Biochemist: An exposed serine at the start of a helix marks this site, next to a stretch of hydrophobic side chains. It belongs to a carrier domain-containing protein from Alteromonas, and the design against it is a 93-residue minibinder.

Target: MSLSHITQFIVEYIEENTSEAAPSIDATTEFATSGILDSFAILNLIITLESEFEIKFSIDELSDESIRTVGPLAKLVHAKRGDS

Starting binder: SDEEYEKLKEIAKEMVEAWIDFRKNGGSKEELEKKYGELSEKFLELAKKVYDELEREERFFILYLILSLQIIGAEPPEEVDIEYLEELLEMLN

This is the structural model for those sequences.
Amino acid sequence: MSLSHITQFIVEYIEENTSEAAPSIDATTEFATSGILDSFAILNLIITLESEFEIKFSIDELSDESIRTVGPLAKLVHAKRGDS
Amino acid sequence: SDEEYEKLKEIAKEMVEAWIDFRKNGGSKEELEKKYGELSEKFLELAKKVYDELEREERFFILYLILSLQIIGAEPPEEVDIEYLEELLEMLN
């Protein structure tokens, strides 16, 4: 599955699960410390990505603050699907 | 192990208690941030060591703690919601 498809999936998840009224969500969006998603919504995003794309994140990946941004998260998902 | 999981919760509890104490009683922001940073490093080090050996529900709770503690640590100390901190403390017993 393409990087753009994965990116769009994450954007749509955030749009449906944010309490914020107005932010434009794109690949540059940091969704954790911005307050766009709460910890439960982020946990649920991670679980959803594992199920939808049939991947499993390691604890090192999950603890990395860089994947709290849409683009880097999508790239990680894409890489894990591409190489199996 | 059960002992390592309980240790993780104890570290998280100490982190949350330090933040609550600052919000209720004041103090040095620099000392709070130093203490929080040191405890966060201990928490992550232990979590990475034992995560894959924890039961599924324990892994979800540890991930939830990682996310919550990172979000709290990124905010100005005087702006962190006390009710959120107390809810988190309650989950930690």
């Amino acid at each position: 599955m393409s990087l753009s498809h994965i990116t769009q999936f994450i954007v749509e998840y955030i749009e449906e699960n944010t309490s914020e009224a107005a932010p434009s969500i794109d690949a540059t969006t940091e969704f954790a410390t911005s307050g766009i998603l709460d910890s439960f919504a982020i946990l649920n995003l991670i679980i959803t990505l594992e199920s939808e794309f049939e991947i499993k994140f390691s604890i090192d990946e999950l603890s990395d603050e860089s994947i709290r941004t849409v683009g880097p998260l999508a790239k990680l998902v894409h890489a894990k699907r591409g190489d199996s | 192990s059960d002992e390592e999981y309980e240790k993780l919760k104890e570290i998280a509890k100490e982190m949350v208690e330090a933040w609550i104490d600052f919000r209720k009683n004041g103090g040095s922001k620099e000392e709070l941030e130093k203490k929080y940073g040191e405890l966060s490093e201990k928490f992550l080090e232990l979590a990475k060591k034992v995560y894959d050996e924890l039961e599924r529900e324990e892994r979800f709770f540890i991930l939830y703690l990682i996310l919550s503690l990172q979000i709290i640590g990124a905010e100005p100390p005087e702006e962190v919601d006390i009710e959120y901190l107390e809810e988190l403390l309650e989950m930690l017993n």

How do they meet?

Structural biologist: The binder's third helix lies across the target's Ser39, Leu43 and Leu62, while its second helix covers target Ile59. All structures and outcomes here come from prediction, not measurement, and real binding may differ.

Biochemist: Would swapping the parent sequence for the L44V mutant improve our hit?

Structural biologist: No, it is a predicted setback. Leu44, in the binder's second helix, only grazes target Ser63, and valine does likewise, so contacts don't explain the loss. Valine's poorer fit to helices may contribute.

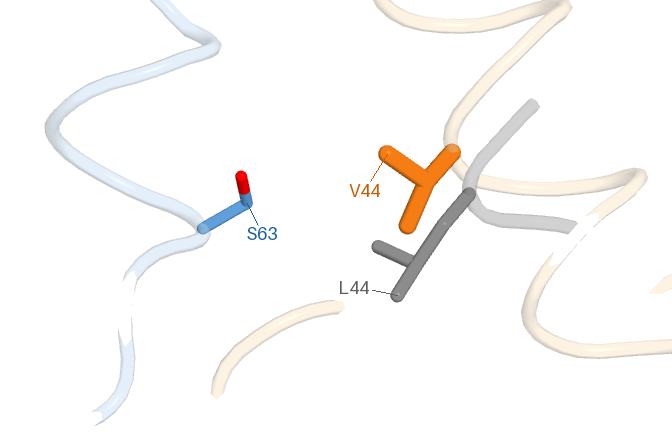
L44V near target Ser63, with the old side chain gray, the new one orange and target residues blue. The close-ups each come from a single predicted structure, whose polar contacts are dashed; only those that persist from model to model count as bonds in the text.

Biochemist: How do L63V, Y64M and I71Y together rate for affinity?

Structural biologist: Strongly negative, the model suggests. All lie in the third helix. Valine keeps target Leu43 but no longer reaches Ile46 or Leu62, methionine gives up the tyrosine's contact with target Phe40, and the new tyrosine only skims target Ala32. Thinner hydrophobic coverage is the likely cost.

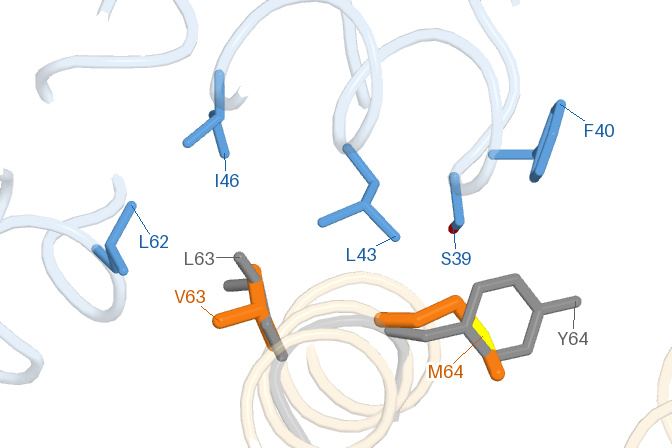
L63V and Y64M with target Ser39, Phe40, Leu43, Ile46 and Leu62.

Biochemist: Consider L63E, L67F, Q70P and Y84H. Do they raise, lower or preserve binding?

Structural biologist: They are predicted to lower it sharply, and the binder shifts. Its Phe67 reaches more of the target and His84 hydrogen-bonds to target Ser39. But Glu63 puts a charge against target leucines, and Pro70, awkward in a helix, loses the glutamine's hydrogen bonds to target Ser63 and Arg68.

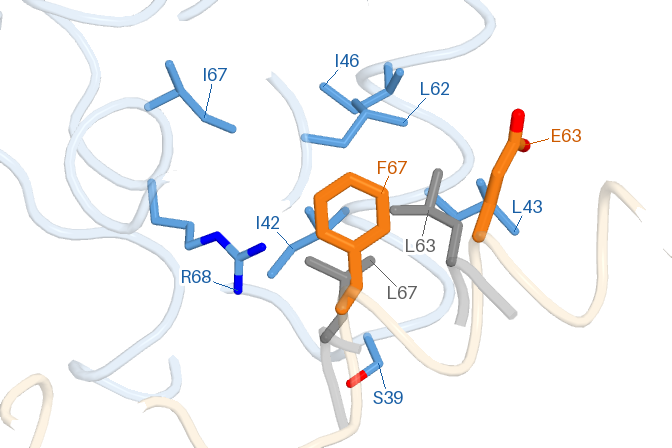
L67F and L63E with target Ser39, Ile42, Leu43, Ile46, Leu62 and Arg68.

Biochemist: Is the combination of Y51E, L63M, Q70N and Y84F deleterious?

Structural biologist: No, it is predicted to be advantageous, and becomes the parent sequence. The binder's shorter Asn70 still hydrogen-bonds to target Arg68 and now bonds to the backbone of target Leu62 and Asp64 as well as Ser63. Binder Glu51, Met63 and Phe84 keep their predecessors' contacts. The asparagine is an attractive explanation, but it isn't isolated.

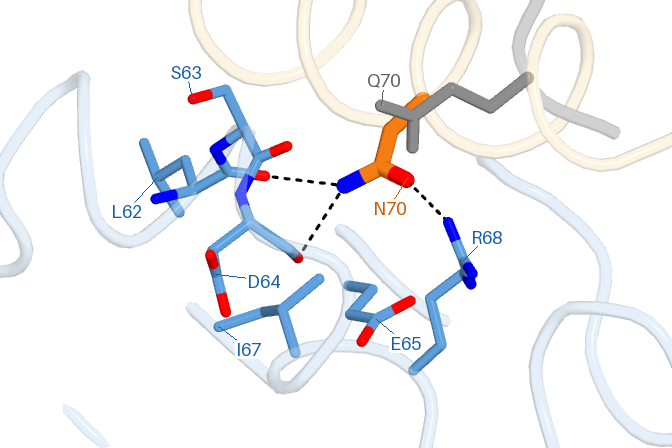
Q70N with target Leu62, Ser63, Asp64, Glu65 and Arg68.

Biochemist: Should A47L, K48I, R59T and F60Q be considered a gain-of-binding mutant?

Structural biologist: No, it loses heavily in the prediction, and the binder can't be placed reliably. In the parent sequence, Lys48 and Arg59 form salt bridges with target Asp60 and Glu50, while Ala47 and Phe60 touch target Ile59 and Ile47. Removing both charges may matter, but so may the other substitutions.

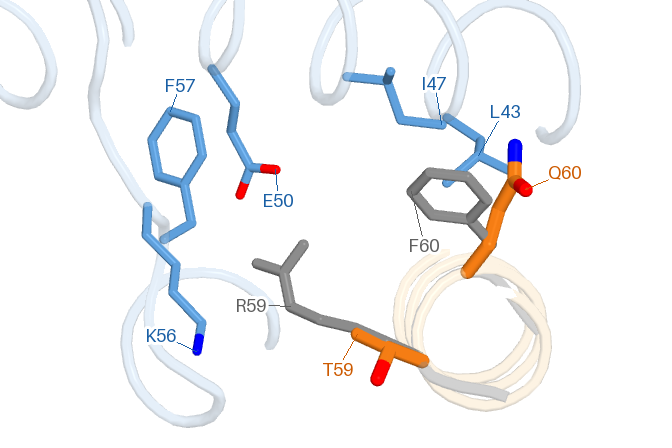
R59T and F60Q laid onto the parent's pose, with target Leu43, Ile47, Glu50, Lys56 and Phe57.

Biochemist: Is L67P a stronger or weaker binder than the parent sequence?

Structural biologist: Much weaker, by prediction. The binder's Leu67 rests against target Ile42, Leu43 and Ile67, and proline keeps only Ile42. It probably distorts the third helix too, since neighboring Met63 and Asn70 lose contact with target Leu62.

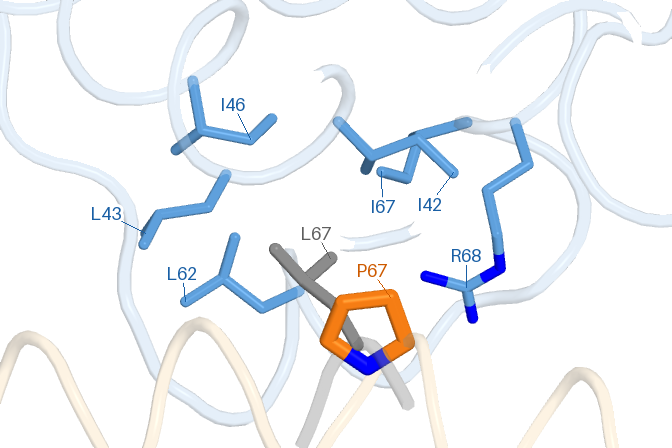
L67P with target Ile42, Leu43, Ile46, Leu62, Ile67 and Arg68.

Biochemist: Would switching to Y64F be an improvement?

Structural biologist: No, it is computed as a lateral change, so tyrosine stays. Either ring covers target Ser39, Phe40 and Leu43, suggesting that the hydroxyl is dispensable.

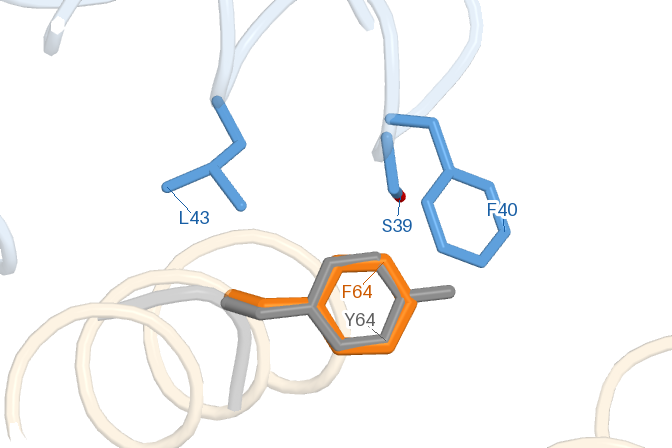
Y64F with target Ser39, Phe40 and Leu43.

Biochemist: Rate L44V, E51L and R59H as positive, negative or null for affinity.

Structural biologist: Negative, in the prediction. Binder Val44 trades target Ser63 for Ile59, which Leu51 touches as the glutamate did. His59 loses the arginine's salt bridge to target Glu50 and its hydrogen bond to the target's Phe57 backbone. That looks costly, though L44V was already unfavorable alone.

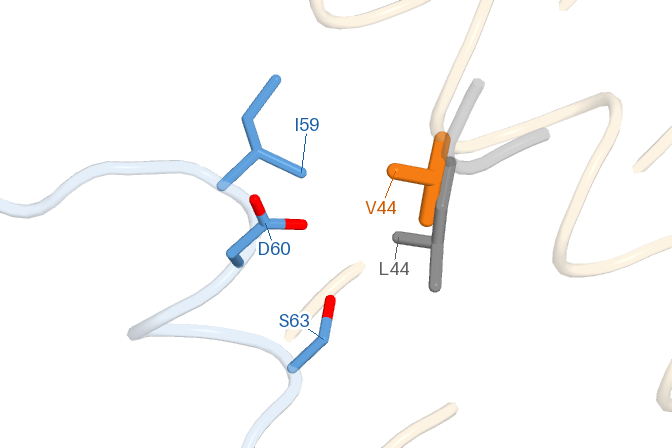
L44V with target Ile59, Asp60 and Ser63.

Biochemist: What does F60Y do to binding?

Structural biologist: It is expected to preserve it, and isn't carried forward. Both rings lie against target Ile47, apparently with room for the hydroxyl.

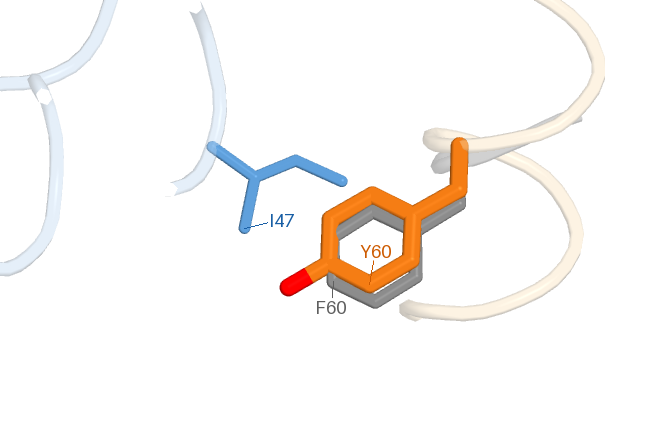
F60Y beside target Ile47.

Biochemist: Are K48H, S68N and N70W deleterious together?

Structural biologist: Yes, severely so in the model. Binder Asn68 gains a hydrogen bond to target Ser39, but His48 drops the salt bridge with target Asp60. Bulky Trp70 forfeits the asparagine's bonds to the target backbone and Arg68, which presumably need a more compact polar group.

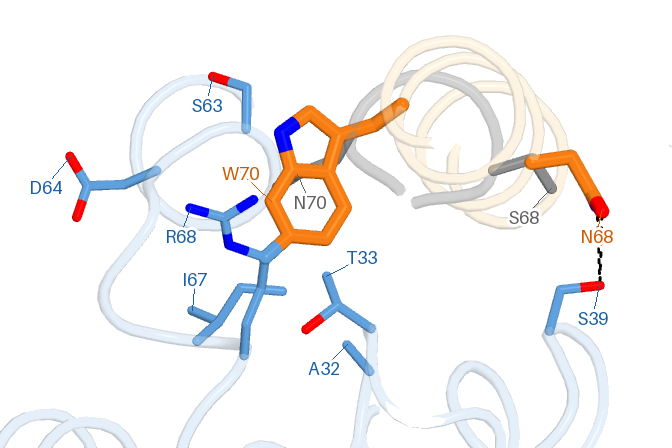
N70W and S68N with target Ala32, Thr33, Ser39, Ser63, Asp64 and Arg68.

Biochemist: Does E75L count as a gain-of-binding mutant?

Structural biologist: Yes, it is predicted to gain, and becomes the parent sequence. In the loop after the binder's third helix, glutamate had no lasting partner on the target. Leucine settles against target Thr33, plausibly extending the nonpolar contact at this edge.

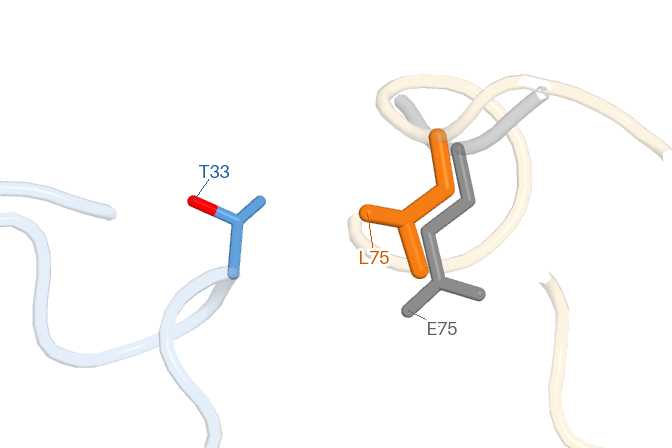
E75L beside target Thr33.

Biochemist: Is L75R stronger or weaker than that parent sequence?

Structural biologist: Weaker, the model says. Arginine only brushes target Thr33. With both charges faring worse than leucine, the position seems to favor a hydrophobic side chain.

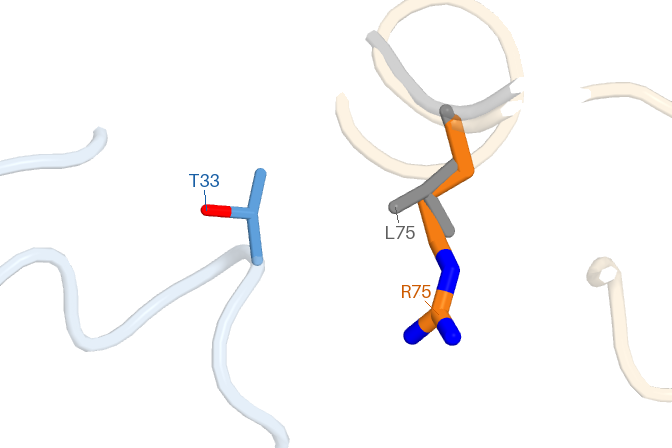
L75R beside target Thr33.

Biochemist: Would adopting F60H improve our hit?

Structural biologist: No, it is a lateral move in the prediction, so phenylalanine remains. Histidine keeps the contact with target Ile47, so a smaller, more polar ring appears sufficient.

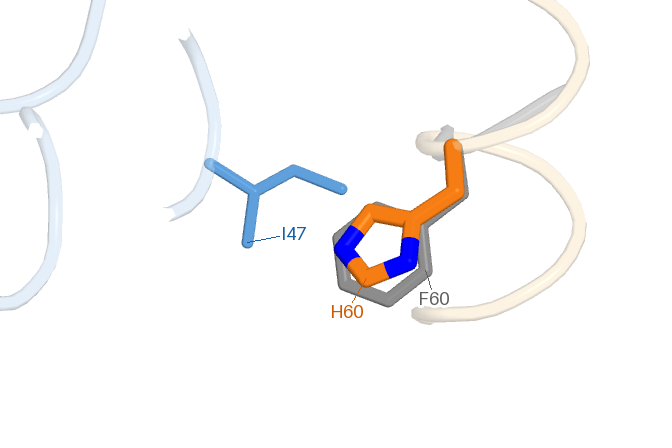
F60H beside target Ile47.

Biochemist: How would you rate W19M, I66A and L67I for affinity?

Structural biologist: Positive, as modelled, and this mutant becomes the parent sequence. The binder's Ile67 keeps target Ile42 and Leu43 and adds Ser39, while giving up target Ile46 and Ile67. Binder Ala66 largely withdraws from target Ile59, Leu62 and Ser63, and Glu51 gains a hydrogen bond to the target's Ile59 backbone. Position 19, in the first helix, has no stable target contact either way. The helices may seat better, but no single substitution can take the credit.

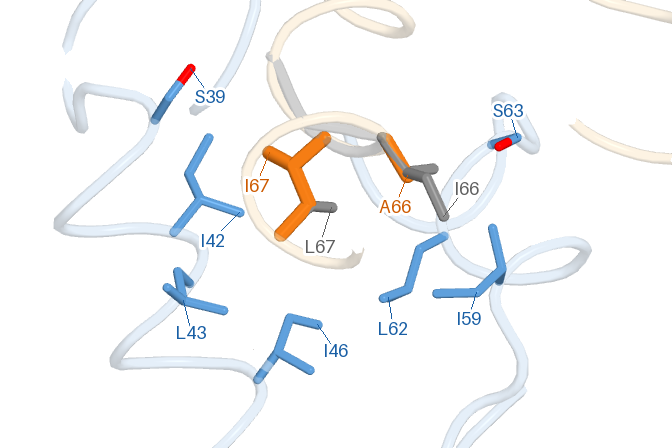
L67I and I66A with target Ser39, Ile42, Leu43, Ile46, Ile59, Leu62 and Ser63.

Biochemist: Consider E51Q. Does it raise, lower or preserve binding?

Structural biologist: It preserves predicted binding, and glutamate stays. Glutamine touches target Ser58 and Ile59 and makes the same backbone hydrogen bond, so the charge seems unnecessary.

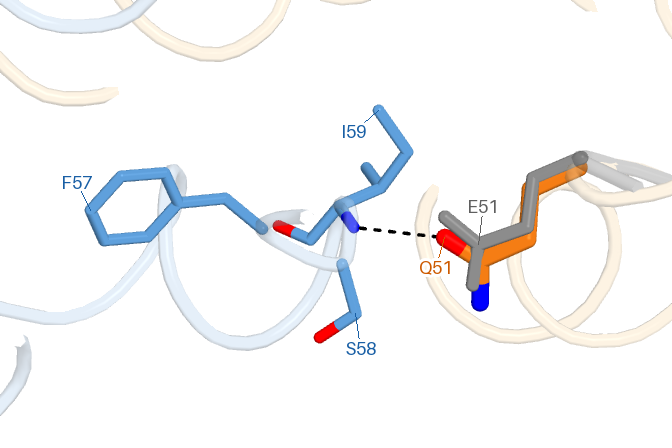
E51Q with target Phe57, Ser58 and Ile59.

Biochemist: Is a mutant with F60W, M63L, N70Q and A74Y deleterious?

Structural biologist: Yes, according to the prediction. Binder Trp60 and Leu63 keep the old contacts, and Tyr74 adds hydrogen bonds to target Glu65 and Arg68. However, Gln70 loses the asparagine's bonds to the target backbone, and binder Leu75 leaves target Thr33. The new contacts apparently don't compensate.

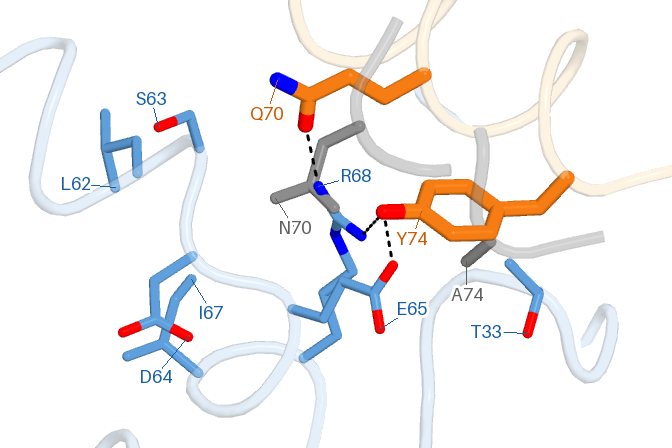
N70Q and A74Y with target Thr33, Leu62, Ser63, Asp64, Glu65 and Arg68.

Biochemist: Should I67G be considered a gain-of-binding mutant?

Structural biologist: No, the predicted loss is large, with no dependable binding arrangement left. Glycine removes the side chain that covered target Ser39, Ile42 and Leu43, and may loosen the helix. Together with the proline result, this suggests an anchor position.

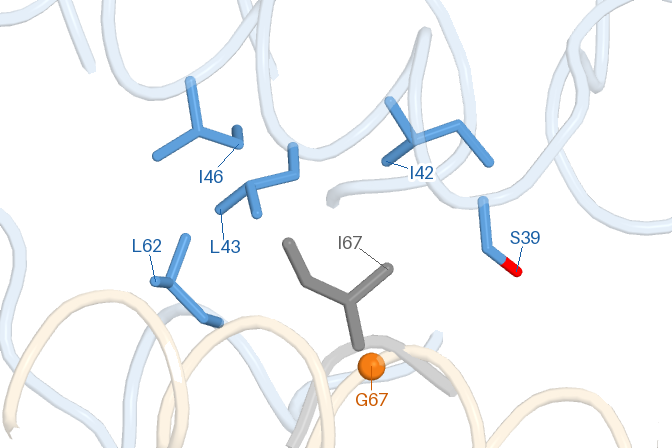
I67G with target Ser39, Ile42, Leu43, Ile46 and Leu62.

Biochemist: Does A47G make a stronger or weaker binder?

Structural biologist: Neither; it is computed to be about on par, and alanine is kept. Glycine weakens the contact with target Ile59, so that methyl group probably contributes little.

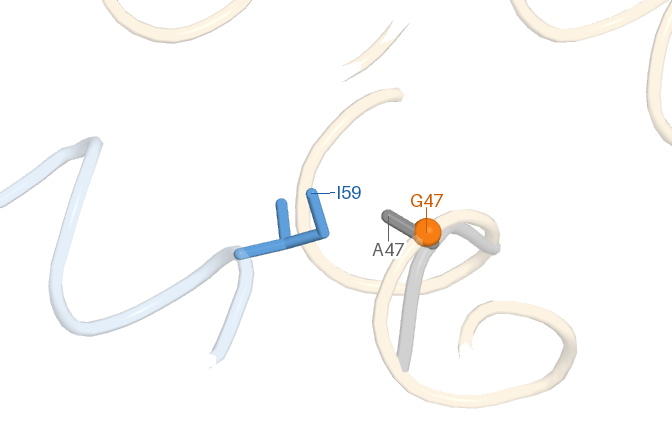
A47G beside target Ile59.

Biochemist: Would swapping in A47S, E51V, I62M and Y64F improve on the parent sequence?

Structural biologist: No, a setback is predicted. Binder Ser47 and Phe64 keep their contacts, and Y64F was neutral alone. Val51 loses target Ser58 and Ile59, backbone hydrogen bond included, while Met62 only skims target Ile59. A looser hold around that isoleucine is the likely cause.

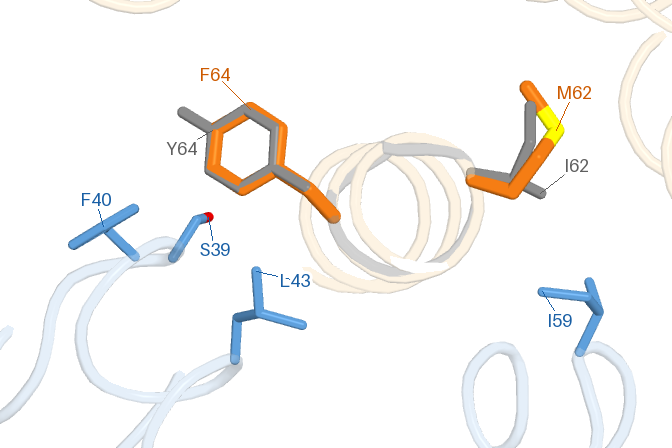
Y64F and I62M with target Ser39, Phe40, Leu43 and Ile59.

Biochemist: Which design comes out best overall?

Structural biologist: The one carrying W19M, Y51E, L63M, I66A, L67I, Q70N, E75L and Y84F. It is predicted to bind far better than the start, with a confidently modelled interface.

Final binder: SDEEYEKLKEIAKEMVEAMIDFRKNGGSKEELEKKYGELSEKFLELAKKVEDELEREERFFIMYLAISLNIIGALPPEEVDIEFLEELLEMLN

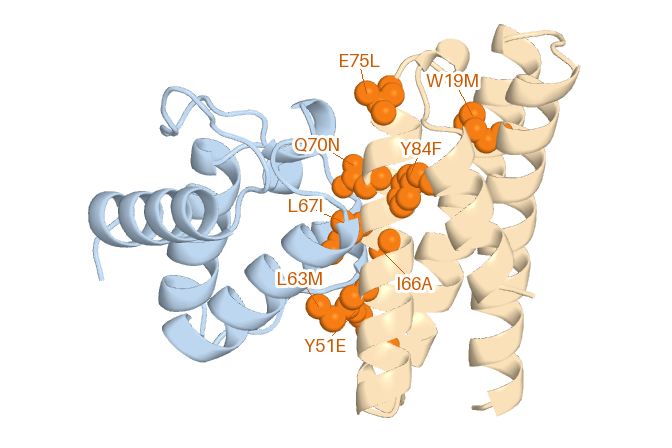
The final complex, with the target pale blue, the binder pale orange and side chains that differ from the start as orange spheres.

Biochemist: So what does this target want from a binder?

Structural biologist: The predictions favor a hydrophobic face on the binder's third helix: isoleucine or leucine at 67 against target Ile42 and Leu43, methionine or leucine at 63 against target Leu43 and Leu62, and an aromatic ring at 64 over target Phe40. Binder position 60 accepts phenylalanine, tyrosine or histidine against target Ile47, and leucine at 75 extends the contact to target Thr33.

Around that face, they favor polar groups with specific partners. Binder Asn70 meets the target backbone from Leu62 to Asp64, binder Arg59 and Lys48 face target Glu50 and Asp60, and glutamate or glutamine at 51 reaches the target's Ile59 backbone. The case for Asn70, Arg59 and Lys48 rests on combined substitutions, so it is less certain.

Avoid proline or glycine at binder position 67, a charge at 75 and valine at 44. Mutants that shorten or charge position 63, or put proline or tryptophan at 70, are also predicted to fare badly, though each carries other changes.